Side-chain replacements in a minibinder against a JAB domain protein

The target was a JAB domain-containing protein from Burkholderiales. Its site combined an exposed strand edge and a largely hydrophobic groove, flanked by helices bearing charged side chains.

Target sequence: MSWALPSNLLADSVEIMRPNGLHGNEGLALWLGDEHDGTARVTHILRLHGSGFVAGPLQLSLSMRAISRITDLSDELGLYWVGQIHSHPGTFVDLSRVDRAFGVKVQDYLSVVCPHYAQARTNDLDDCGVHVFDDGAYRRFTQREVGGRIRVGQHKAEVLNLEVHA

Starting minibinder, 79 residues: LEEEYVYGQRFYMSREEMKQFAEKRLEDAKKEIEEMEEELEELSDYEKKDLELLKKLEKEMQEDYEKGNYLAAFDLHFS

All structures and outcomes were computed predictions, with no experiments behind them. Each variant was compared with the parent sequence, the best design up to that point. Replaced positions always belong to the binder, and the residues they touched to the target.

The first variant changed R to E at position 10 and L to A at position 57. R10 had formed salt bridges with D72 and D75, and L57 had rested against F102. The pair was predicted to be severely damaging and was dropped. E10 put a negative charge beside D75, while A57 still reached F102. Turning attraction into repulsion was the likely problem, though the smaller alanine may have contributed.

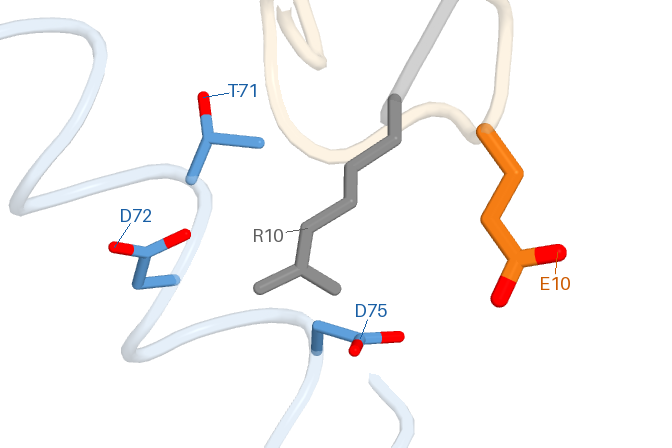
R to E at position 10 near target D72 and D75, with the old side chain gray, the new one orange and target residues blue. The close-ups each come from a single predicted structure, whose polar contacts are dashed; a bond that most other predictions lack is treated as absent in the text.

Next came Y to F at position 46, which had touched F92, and F to I at position 78, which had sat among L60, Q84, H86 and G103. These were predicted to be tolerated, without gain, so the parent sequence stayed. F46 spread across a patch including L58, P89 and F92. I78 met L28, L60 and H86 and kept the backbone hydrogen bond to L60, suggesting that strand pairing did not need a ring here.

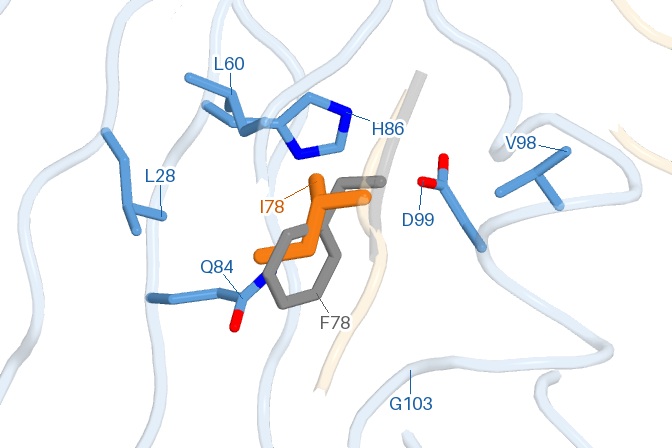
F to I at position 78, with target L28, L60 and H86.

Another variant combined L to Q at position 54 with M to F at position 61. Both original residues had leaned on F102, and L54 also on V98. The prediction was damaging, and neither was kept. Both newcomers touched F102, but Q54 lost V98, and binder D28 lost its salt bridge to target K105. Polar glutamine may have suited this greasy patch poorly, or the added ring may have displaced its neighbors.

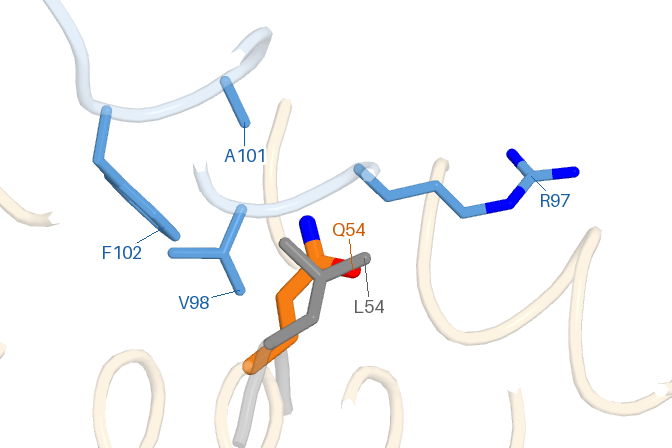
L to Q at position 54, with target V98 and F102.

E to L at position 58, which had only grazed F102, was paired with F to V at position 78, in the pocket by L60 and H86. This was also predicted to be damaging and was set aside. Binder L58 stayed peripheral, while V78 held the strand pairing but lost Q84 and G103. Valine was perhaps too short for the pocket, although its effect was not isolated.

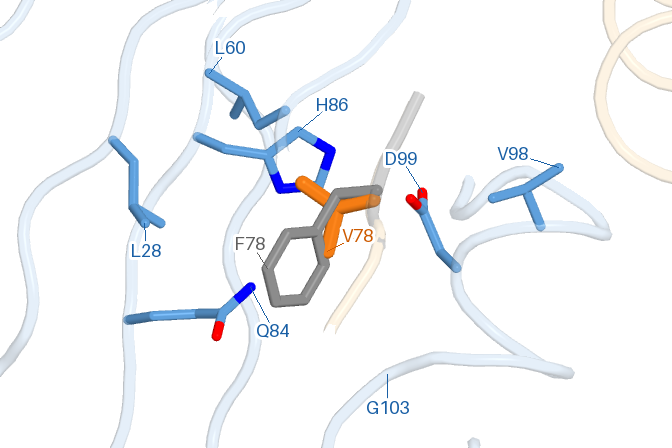
F to V at position 78, with target L60, Q84, H86 and G103.

Y to M at position 7 came with D to Y at position 28. Y7 had contacted I67, W81, V104 and V106, and D28 had paired with K105. Predicted to be tolerated, the variant left the parent sequence in place. M7 kept those contacts except I67, and Y28 lay against A101, possibly offsetting the lost salt bridge.

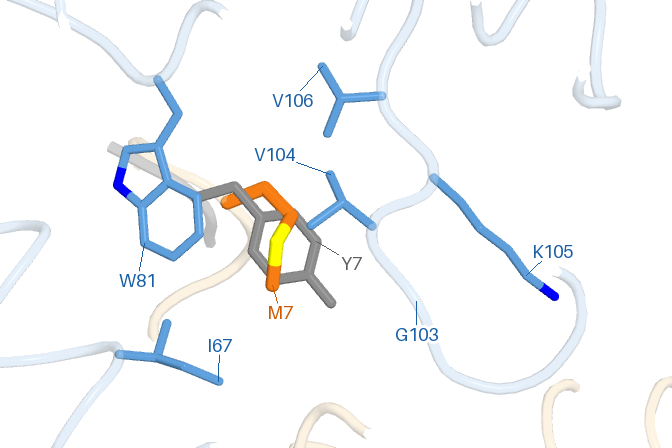
Y to M at position 7, with target I67, W81, V104 and V106.

The next replacements were E to I at position 32, a salt-bridge partner of R97, and Y to F at position 46, beside F92. The predicted effect was neutral, and neither was adopted. I32 lay against R97 and A101, and F46 against F92 and S96. Binder E47 picked up target R97 as binder E35 let go, so nearby acids seemed able to cover for one another.

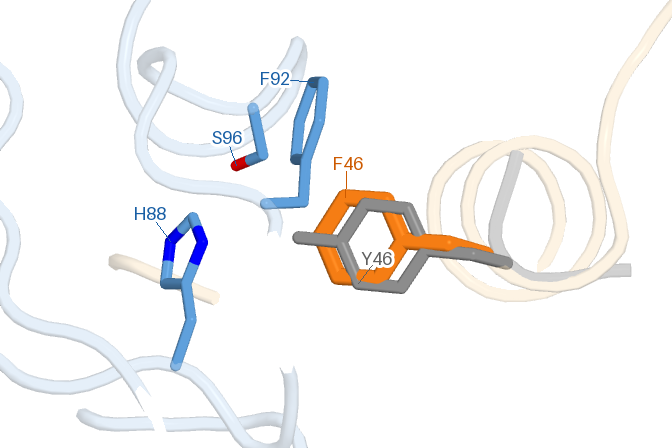
Y to F at position 46, with target H88, F92 and S96.

R to F at position 25 accompanied L to I at position 54. R25 had hydrogen-bonded to the backbone of A101, F102 and G103 while sitting near the positive K105, and L54 had touched V98 and F102. Together they were predicted to be tolerated, and the parent sequence stood. F25 rested on F102 and K105, while I54 kept both contacts and added R97. Relief of charge repulsion may have balanced the lost hydrogen bonds.

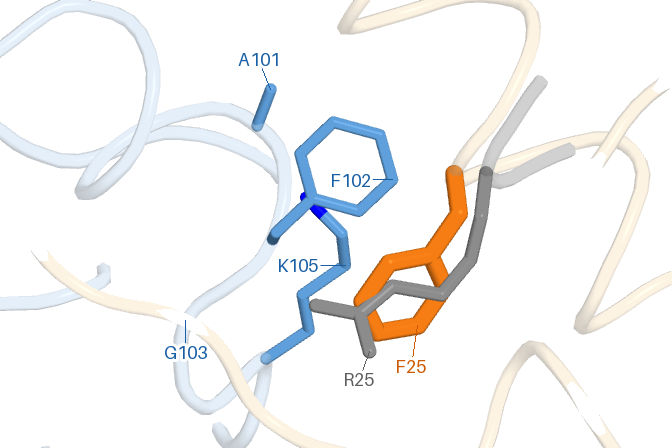
R to F at position 25, with target F102 and K105.

A to L at position 29, facing F102, was tried with F to W at position 78, in the L60 pocket. The variant was predicted to be neutral and was not carried forward. L29 still met F102, and W78 additionally reached L28, L62 and D99. However, binder R25 and D28 lost polar contacts with the target, which may have cancelled any benefit from the extra bulk.

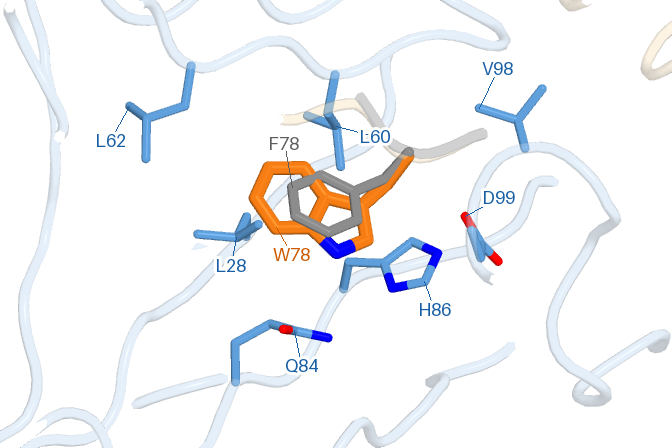
F to W at position 78, with target L28, L60, L62 and D99.

Then came E to V at position 4, which had scarcely reached M64, and Y to F at position 7, by I67, W81, V104 and V106. This pair was predicted to be advantageous and became the parent sequence. V4 settled against M64, F7 shifted onto V104, K105 and V106, and binder Y5 gained a hydrogen bond to target S68. Better nonpolar cover for M64 was a plausible reason, though either replacement could have been responsible.

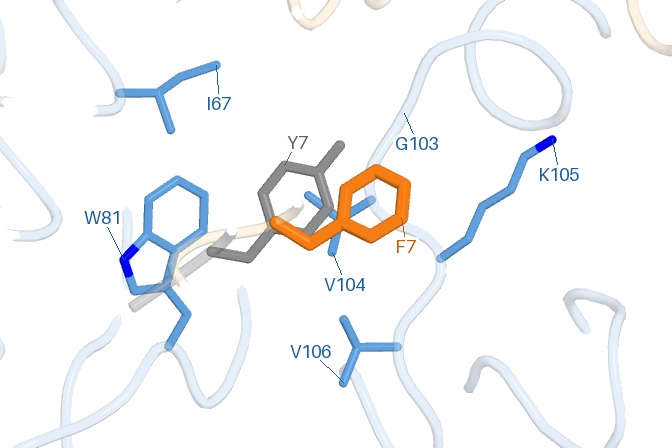
Y to F at position 7, with target V104, K105 and V106.

On that background, R to I at position 25 joined D to E at position 75. R25 had touched F102 and bonded to its backbone, while D75 had touched S63 and bonded to the backbone of M64. The prediction was again advantageous, and both entered the parent sequence. I25 and E75 stayed against F102 and S63, respectively, without those hydrogen bonds. The contacts did not explain the gain.

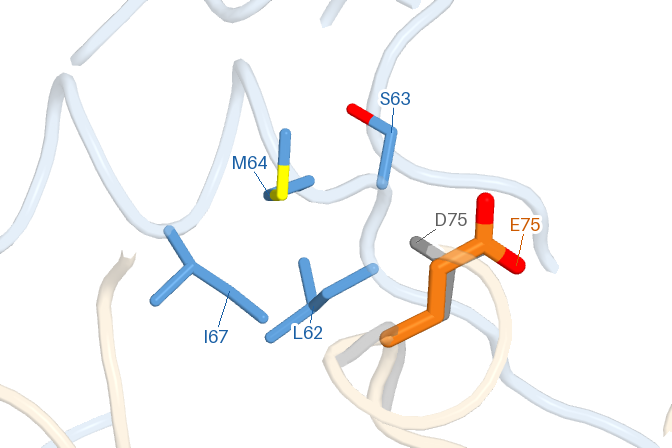
D to E at position 75, with target S63 and M64.

M to R at position 61, against F102, was combined with F to N at position 78, then touching L60, Q84 and G103. These polar replacements were predicted to be tolerated but were not retained. R61 still met F102. N78 preserved the strand pairing and hydrogen-bonded to Q84 and D99, suggesting that the pocket's polar side offered an alternative to hydrophobic packing.

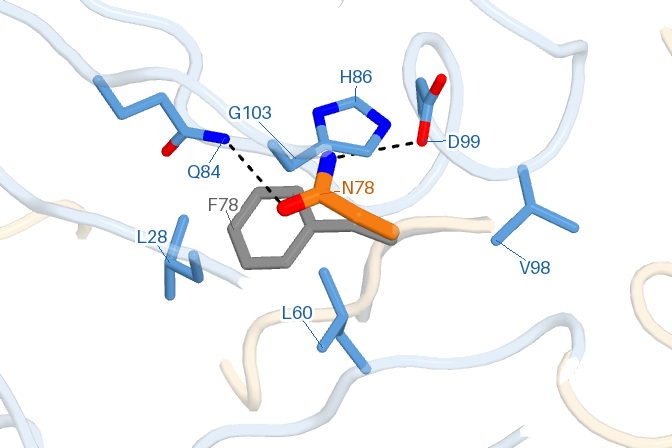
F to N at position 78, with target L60, Q84 and D99.

Another variant changed D to W at position 50 and L to S at position 76. D50 had hydrogen-bonded to the backbone of R97 and V98, and L76 had nestled among L62, I67, W81, G103 and V104. It was predicted to be severely damaging and was discarded. W50 lay against H88, F92 and S96 without those bonds, and S76 retained only its backbone pairing with L62. Aspartate suits the exposed amides at the start of a helix, and leucine suits a hydrophobic hollow, so either loss could have been costly.

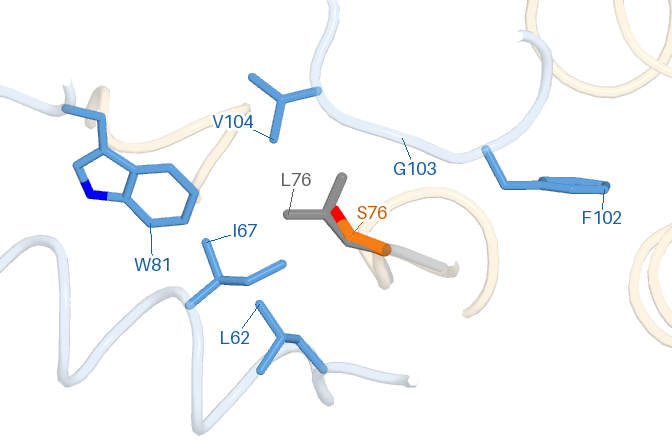
L to S at position 76, with target L62, I67, W81 and V104.

At the binder's tail, F to L at position 78 came with S to N at position 79. F78 had occupied the L60 pocket, and S79 had touched V98 and hydrogen-bonded to L58, H86, H88 and D99. The pair was predicted to be tolerated, leaving the parent sequence unchanged. L78 still paired with L60, and N79 kept the bonds to H86, H88 and D99. These ran through the binder's backbone, probably leaving some freedom for the side chains.

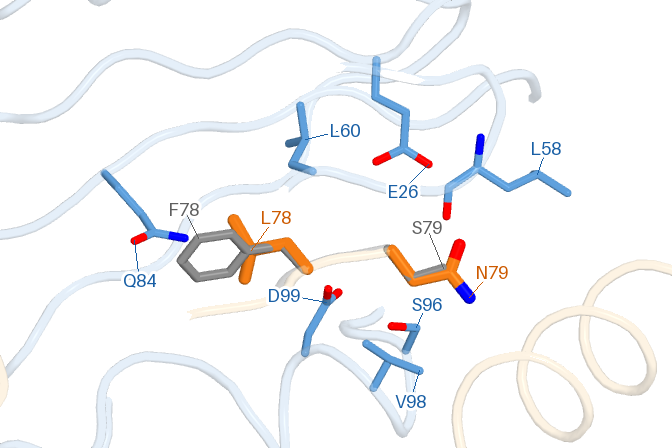
F to L at position 78 and S to N at position 79, with target L60, S96, V98 and D99.

Y to F at position 46 was then joined by D to Y at position 50. Y46 had touched F92 and hydrogen-bonded to H88, and D50 had held the backbone of R97 and V98. Predicted to be damaging, this variant was dropped. F46 moved to L58 and P89, and Y50 touched only S96. Since F46 had been tolerated in other pairings, losing the aspartate was the likelier cause.

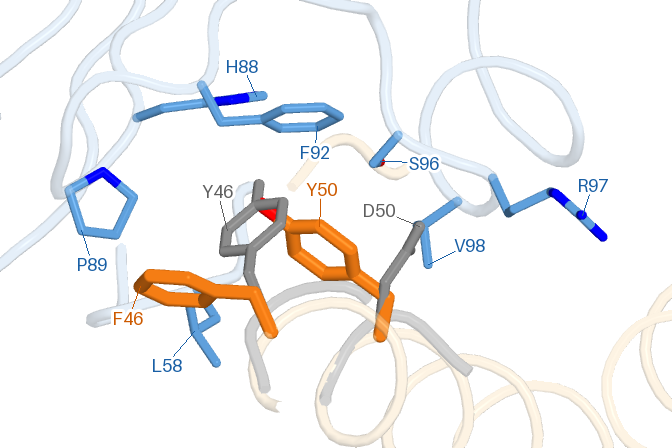
D to Y at position 50 and Y to F at position 46, with target H88, S96, R97 and V98.

F to Y at position 7, on V104, K105 and V106, was paired with M to G at position 36, which had leaned on R97. The combination was predicted to be advantageous and was kept. Y7 held V104 and K105, while G36 hardly reached R97. Binder E39 gained a salt bridge to target R97, and binder D50 a hydrogen bond to target S96. Removing methionine may have made room for these polar contacts, though it was never tested alone.

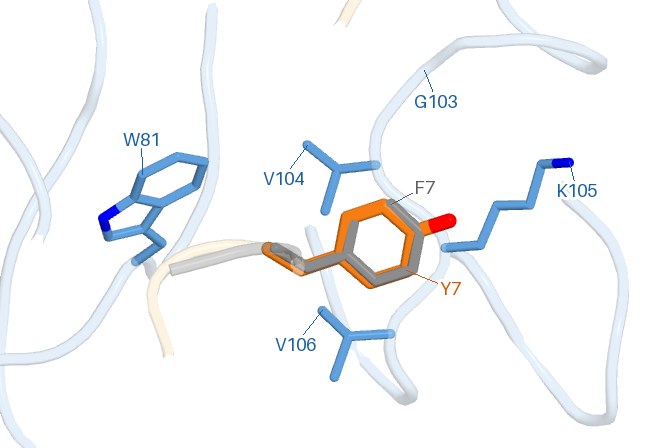
F to Y at position 7, with target V104, K105 and V106.

That variant was the best overall, with a predicted interface far better than the starting one. It carried V4, I25, G36 and E75, with position 7 back at tyrosine.

Final sequence: LEEVYVYGQRFYMSREEMKQFAEKILEDAKKEIEEGEEELEELSDYEKKDLELLKKLEKEMQEDYEKGNYLAAFELHFS

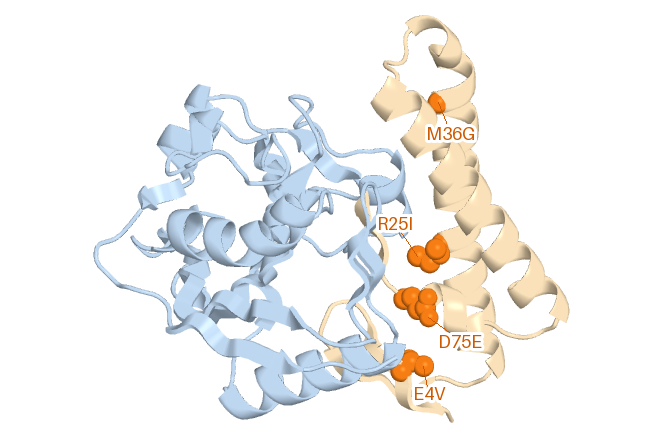
The final complex, with the target pale blue, the binder pale orange and side chains that differ from the start as orange spheres.

For this target, the predictions favored a binder strand at positions 76 to 79 paired with target L60 and L62, with leucine at 76 filling the hydrophobic hollow. Position 78 accepted F, I, L, W or N, whereas valine appeared in a damaging pair. They also favored aspartate at 50 against the backbone of target R97 and V98, arginine at 10 facing target D72 and D75, acids around target R97, and nonpolar side chains at 4 by target M64 and at 25 and 54 by target F102. Because replacements came in pairs, the warnings are inferences: avoid an acid at 10, an aromatic ring at 50, glutamine at 54 and a small polar residue at 76.